# Reshaping a minibinder against the kinase RsbW

Look first at a proline in a loop of our target, the serine/threonine-protein kinase RsbW from Rhizorhabdus histidinilytica. Side chains from neighbouring strands of a 75-residue minibinder gather around its ring.

Here is the target: MAESHHASRNARLEEVRALAAFMVSRCEAAGLSADIIAELELALVEAANNIVIHGYEGREDGDIGLTVRIDAERVELELTDRGLPVAADALQPRPVAPDAESGRGMAIIHACVDHVGYHRANGINHLVLIKRINPSADGG

And here is the starting binder: MILKKLLLKIDDEYSAEAVMVRIGNNYYAIMKLKDKNGELKFGILHKYPSKPSEDLKEILKKMLEEAKEFVKSLQ

The predicted pose of the binder on its target:
Amino acid sequence: MAESHHASRNARLEEVRALAAFMVSRCEAAGLSADIIAELELALVEAANNIVIHGYEGREDGDIGLTVRIDAERVELELTDRGLPVAADALQPRPVAPDAESGRGMAIIHACVDHVGYHRANGINHLVLIKRINPSADGG
Amino acid sequence: MILKKLLLKIDDEYSAEAVMVRIGNNYYAIMKLKDKNGELKFGILHKYPSKPSEDLKEILKKMLEEAKEFVKSLQ
């Protein structure tokens, strides 16, 4: 059975570090390697920064929710917000344009995790980042 | 490099695109569901560290089925 842990912070850049510290603490308690945690932290910080900058665009009355789910196979980070919809080009492995509004963070997110899911319903954006803990055998 | 691409018009409001892209040794299966205004409503990117053993077209078809199911959930 996967364990689930939730935190919520105001959508401010200085609060992103608190969300990251929360996630790191949960991953350390679960015994995850430093390399996996470092990649998850990088992906989380970039995703949360994107929500603050592009989702809320300077509004300070919004929140970012984070749910951390860890089991034997994977870590799942679910970010929620009520900001603007995510741009369609956000799911590209590389930036679509050099000056893309999403910036370099989306490329970093795709480099750090194995799965990115996004949906928007009832005015809420859900962004799901999944990193596998147990790598498959070489050559598959 | 785009290896396979499938397009699906679900109805007058929604359409989806699923594509398999190879960059270096990684394979990326990407599905995007958009409304008629071009807004992204549902999307999945899945990274494979090597060529998937399952047929690439079948992987993309499954992603398009998820898009159809999502649209049904909006009803």

Every structure, and every verdict on whether binding rises, falls or holds, is computed rather than measured.

That proline is the target's Pro93, met by the binder's Ile23, Tyr28, Ile30 and Leu45. Nearby, the binder's fourth strand runs along a target strand, with backbone hydrogen bonds joining binder residues 41, 43, 45 and 47 to the target's Arg120, Tyr118, Val116 and Asp114. At each step we mutate the best design so far, which we call the baseline.

## Step 1: I23Q and K41L

Together, I23Q and K41L sharply lower predicted affinity. On the binder's second strand, glutamine still rests against the target's Pro93 and Arg94, and on the fourth, leucine keeps the backbone bond to Arg120. The binder's Leu45, however, loses touch with Pro93. A polar amide may suit that ring poorly, but we cannot separate the two mutations. We keep the starting design.

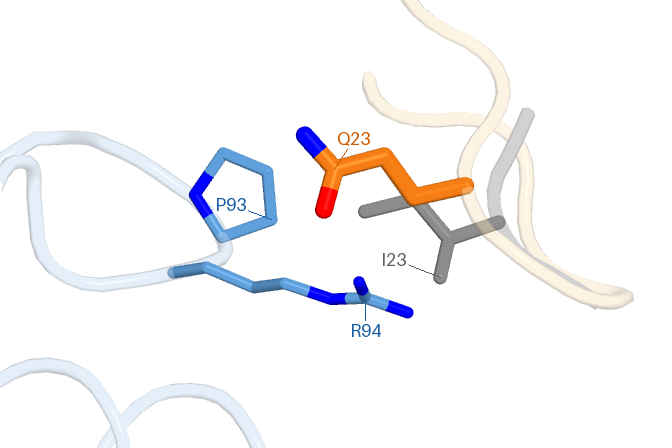
I23Q beside the target's Pro93 and Arg94, with the old side chain gray, the new one orange and target residues blue. Dashes in these pictures mark polar contacts in a single prediction; some don't hold up in repeat predictions, and the text doesn't count them.

## Step 2: L45F

L45F is expected to strengthen the complex. Leucine, on the fourth strand, touched the target's Pro93 and His110. Phenylalanine meets Leu91, Gln92, His110 and Val116, and preserves the backbone bond to Val116. Its broad ring probably fills more of the space between the target's loop, helix and strand. Meanwhile, the binder's Lys32 moves its hydrogen bond from the target's Ala88 to Gln92. We carry Phe45 forward.

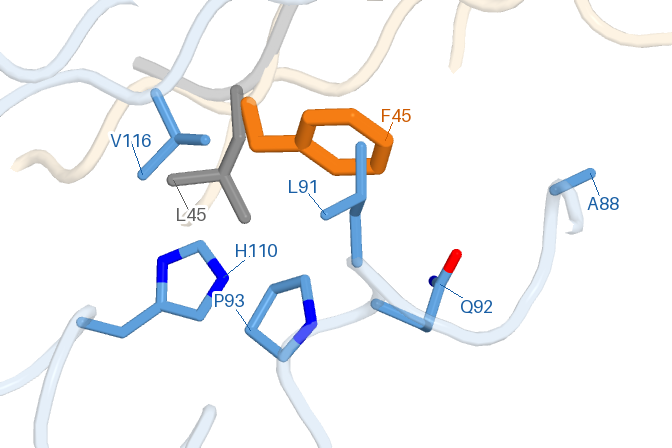
L45F among the target's Leu91, Gln92, Pro93, His110 and Val116.

## Step 3: H46K and F70I

Modelled with the target, the variant carrying H46K and F70I seems a much weaker binder. The binder's His46 hydrogen-bonded to the target's His115, whereas lysine only grazes Asp114 and His115. On the binder's helix, Phe70 lay against the target's His119, and isoleucine finds no lasting partner. Either loss could matter, and neither mutation stays.

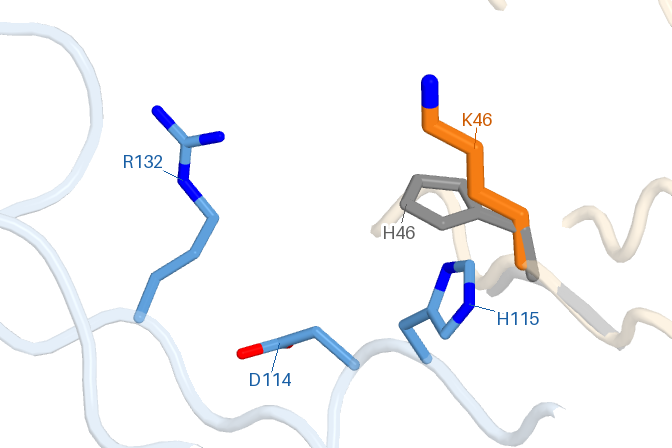
H46K near the target's Asp114, His115 and Arg132.

## Step 4: F45S

F45S is predicted to be a strongly affinity-reducing change. Serine retains the backbone bond to the target's Val116 but gives up the ring's packing against Leu91, Gln92, His110 and Val116. A small polar group presumably leaves this space unfilled, and strand pairing alone cannot compensate. Phe45 remains.

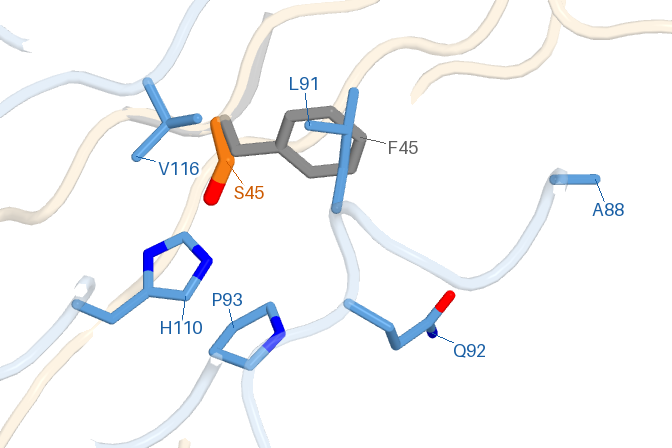
F45S with the target's Leu91, Gln92, His110 and Val116.

## Step 5: I23E

The computed effect of I23E on binding is roughly neutral. In this baseline, isoleucine lies along the target's Pro93, Arg94 and Pro95. Glutamate exchanges that packing for a salt bridge to Arg94, while the binder's Lys32 loses its bond to the target's Gln92. The charge pair may just repay what is given up. We stay with Ile23.

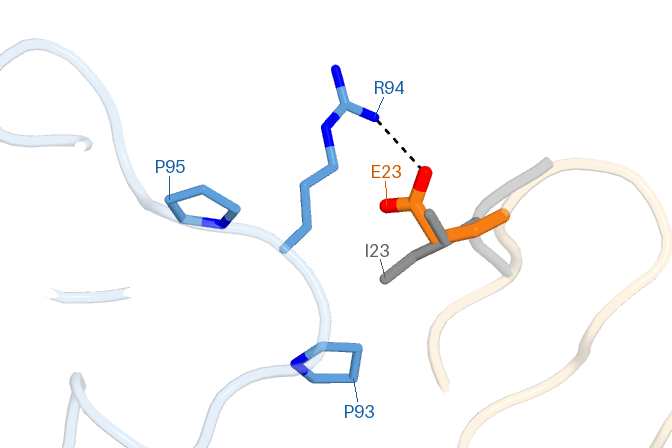
I23E alongside the target's Pro93, Arg94 and Pro95.

## Step 6: E39P and F45L

With E39P and F45L in place, the target is predicted to be engaged far worse than by the baseline. The variant cannot be placed reliably, so we have no new contacts to read. It removes a binder loop glutamate that touched the target's Pro85 and undoes the favorable change at position 45. Proline might also constrain the loop, but its share is unknown. We discard both.

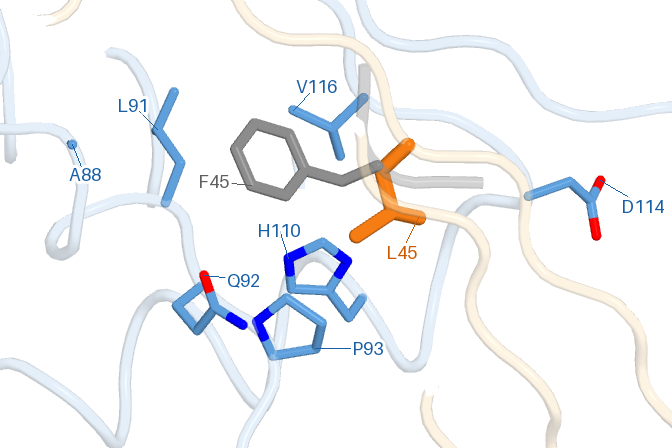
F45L laid onto the earlier design's pose, near the target's Leu91, Pro93, His110 and Val116.

## Step 7: K32E

Relative to the baseline, K32E greatly lowers computed affinity. This third-strand position hydrogen-bonds to the target's Gln92 with either side chain. Around it, though, the binder's Ile23 lets go of the target's Arg94, Phe45 of Gln92, and Lys47 of Val113. Reversing the charge near the target's Asp89 may be unfavorable, even with the hydrogen bond intact. Lys32 stays.

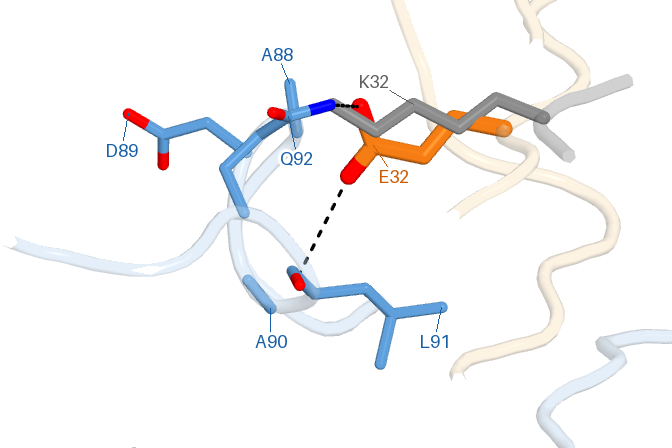
K32E facing the target's loop from Ala88 to Gln92.

## Step 8: E39D

E39D is expected to weaken the complex considerably. The binder's loop glutamate leaned on the target's Pro85, and aspartate, with the same charge but one methylene fewer, makes no stable contact. Reach may be the issue, although so small a loss hardly explains so large a drop. We retain Glu39.

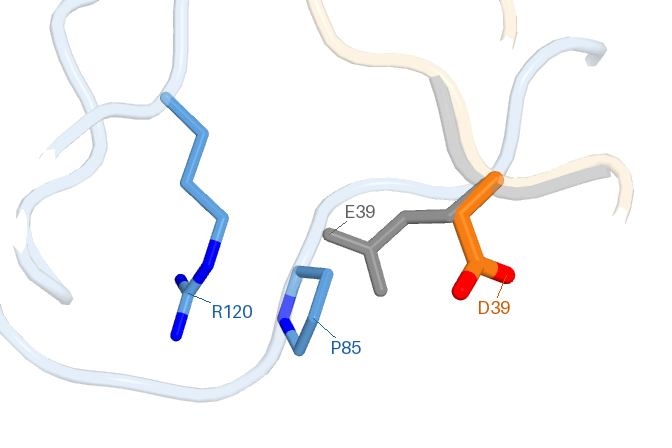
E39D near the target's Pro85 and Arg120.

## Step 9: G43A and H46D

In the modelled complex, G43A with H46D appears to give a stronger binder. Both sit on the fourth strand, and their partners are unchanged: position 43 bonds through its backbone to the target's Tyr118, and position 46 hydrogen-bonds to His115. Alanine may steady the strand, being less flexible than glycine, and a carboxylate may be a better partner for histidine. The contacts cannot tell us which helps. Both mutations join Phe45 in the baseline.

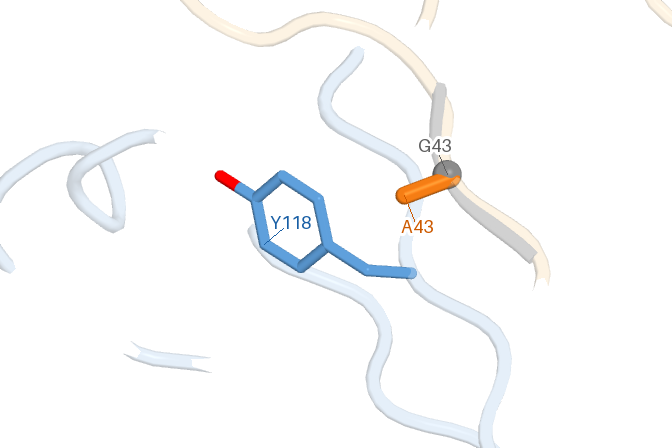
G43A opposite the target's Tyr118.

## Step 10: F45S alongside Ala43 and Asp46

On this baseline, F45S again brings a large predicted loss of affinity. Here the ring touches the target's Leu91, Pro93, His110 and Val116, and serine is left with just the backbone bond to Val116. The neighbouring mutations apparently do not relieve the need for hydrophobic bulk, so we keep Phe45.

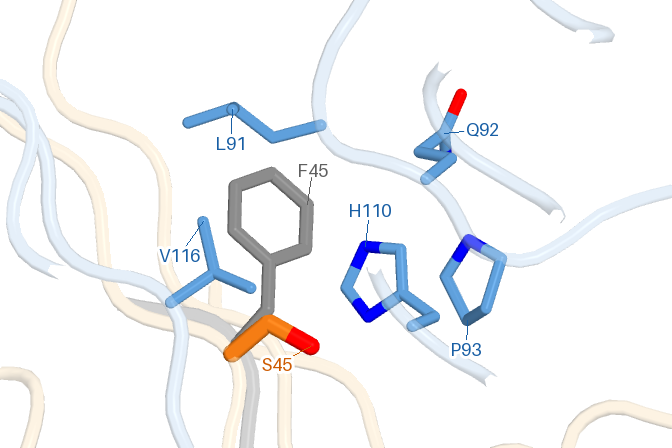
F45S amid the target's Leu91, Gln92, Pro93, His110 and Val116.

## Step 11: A43P

The predicted effect of A43P on binding is a steep reduction. Alanine paired with the backbone of the target's Tyr118, and with proline no trustworthy arrangement of the complex emerges. Proline has no amide hydrogen to donate and fits poorly within a strand, so it likely disrupts the pairing. Ala43 stays.

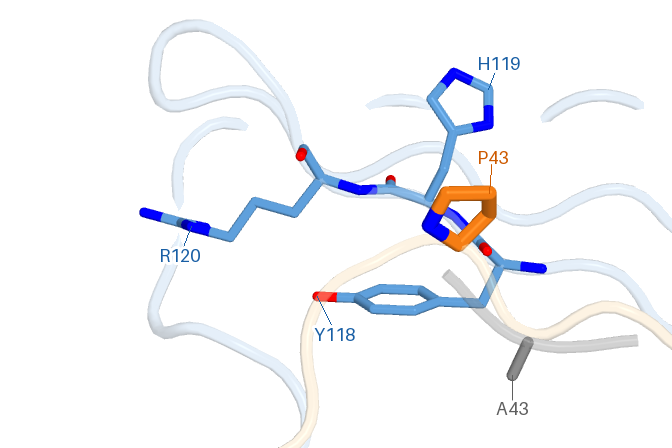
A43P laid onto the earlier design's pose, beside the target's Tyr118, His119 and Arg120.

## Step 12: D46E

With D46E in place, the modelled binder engages the target about as well as the baseline does. Glutamate keeps the hydrogen bond to the target's His115 and adds a salt bridge to Arg132. Why no gain? Perhaps ordering a longer side chain and shedding water offset the new attraction. Either acid seems acceptable, and we continue with Asp46.

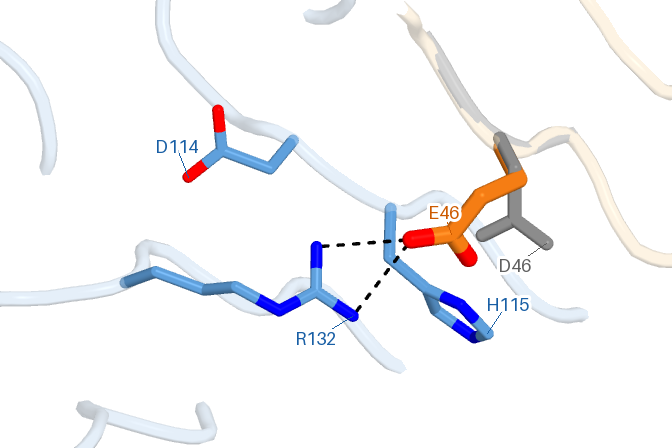
D46E with the target's Asp114, His115 and Arg132.

## Step 13: Y28D

Y28D takes predicted affinity far below the baseline. From the third strand, tyrosine covered the target's Pro93 and His110, while aspartate only brushes Pro93. The binder's Ile23 also loses its hold on the target's Pro93, Arg94 and Pro95. This suggests that the aromatic ring supports the whole patch in a way a short, charged group cannot. We keep Tyr28.

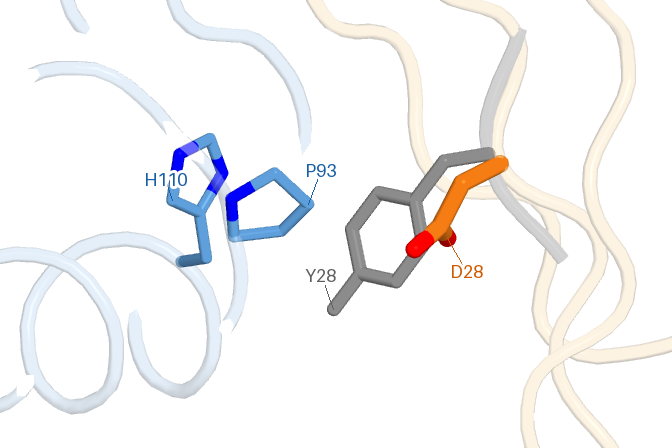
Y28D next to the target's Pro93 and His110.

## Step 14: A43L and I44V

A43L with I44V is expected to make the complex much weaker. Leucine keeps the backbone bond to the target's Tyr118 and newly reaches Ala88 and Leu91. Valine, like the isoleucine before it, only skims the target's strand. But the binder's Ile30, Lys32 and Glu39 lose their respective contacts with the target's Pro93, Gln92 and Pro85. Leucine may be crowding the target's loop, though we cannot rule out valine. Neither is kept.

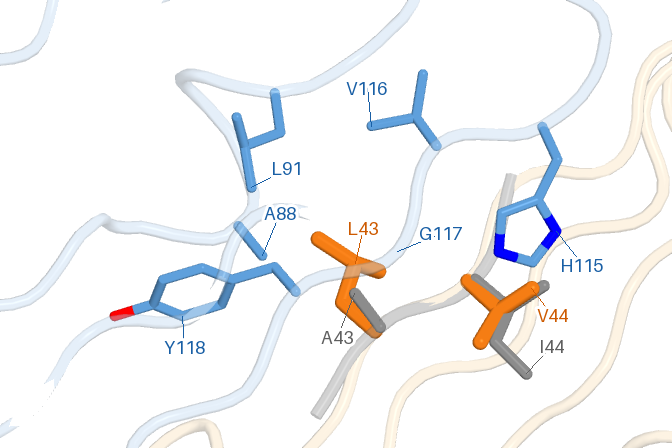
A43L and I44V with the target's Ala88, Leu91 and His115 through Tyr118.

## Step 15: E39P and K41T

The variant with E39P and K41T, as modelled, seems a weaker binder. Proline touches the target's Pro85 as glutamate did, and threonine preserves lysine's backbone bond to Arg120. The contacts therefore leave this decline unexplained. Altered loop shape or the removal of charges might contribute. The baseline stands.

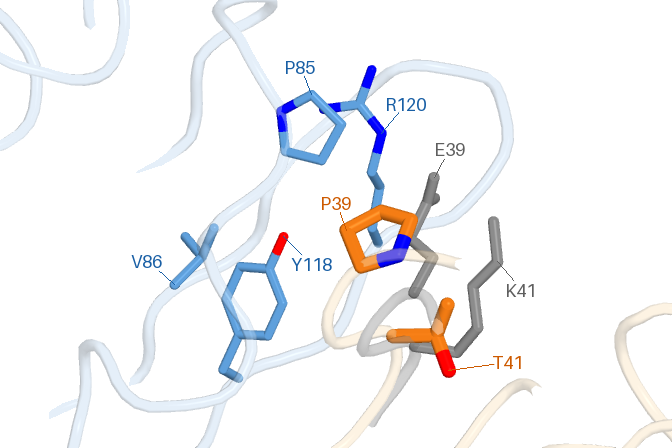
K41T and E39P near the target's Pro85, Val86, Tyr118 and Arg120.

## Step 16: L40F

L40F is computed to be an affinity-reducing mutation. From the binder's loop, leucine nestled against the target's Ala88 and Tyr118. Phenylalanine adds Ala87 and Leu91, but the binder's neighbouring Glu39 comes away from the target's Pro85. The larger ring may fit only by shifting the loop, so touching more need not mean fitting better. Leu40 remains.

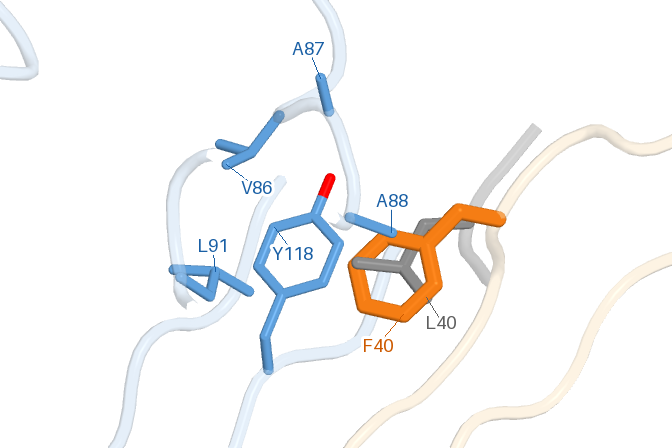
L40F among the target's Val86, Ala87, Ala88, Leu91 and Tyr118.

## Step 17: F70L

Judged against the baseline, the predicted effect of F70L is a reduction in binding. Leucine cannot maintain the contact that phenylalanine made from the binder's helix to the target's His119. The binder also loses Lys41's backbone bond to the target's Arg120 and Glu39's contact with Pro85. The ring plausibly helps secure this end of the paired strands, and we keep it.

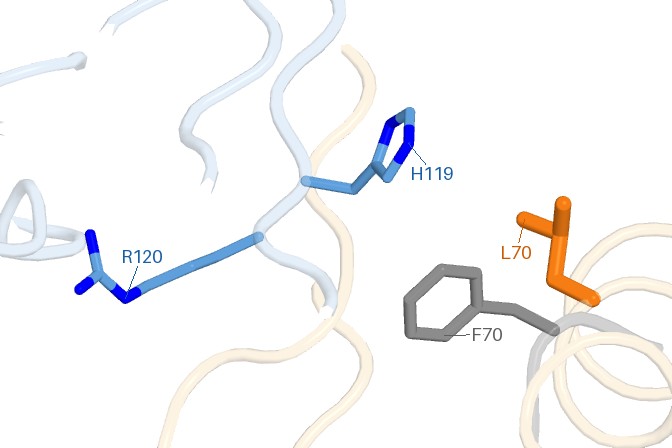
F70L near the target's His119 and Arg120.

## The resulting design and what RsbW wants

The best design overall comes from step 9 and carries L45F, G43A and H46D. It is predicted to bind far better than the start, and its interface is modelled with confidence.

Here is its sequence: MILKKLLLKIDDEYSAEAVMVRIGNNYYAIMKLKDKNGELKFAIFDKYPSKPSEDLKEILKKMLEEAKEFVKSLQ

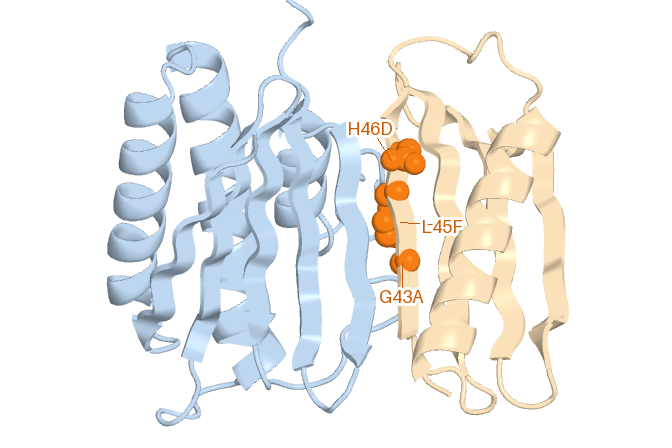
The whole final complex, with the target pale blue, the binder pale orange and the side chains changed by G43A, L45F and H46D as orange spheres.

So what should you take away? The predictions favor a binder strand that pairs through positions 41, 43, 45 and 47 with the target's strand from Asp114 to Arg120. Along it, they favor the combination of a small alanine at 43 and an acid at 46, where either aspartate or glutamate can meet the target's His115.

They also favor aromatic rings in particular places: the binder's Phe45 among the target's Leu91, Pro93, His110 and Val116, its Tyr28 against Pro93 and His110, and its Phe70 against His119. Binder position 23 accepts either isoleucine for packing or glutamate for a salt bridge. Facing the rest of the target's loop, the preferred binder residues remain Lys32, Glu39 and Leu40.

The predictions argue against giving up those rings, putting proline in the pairing strand, reversing the charge at 32 or shortening the acid at 39. They also suggest caution with extra bulk at 40 and possibly 43, where new contacts come at the expense of existing ones.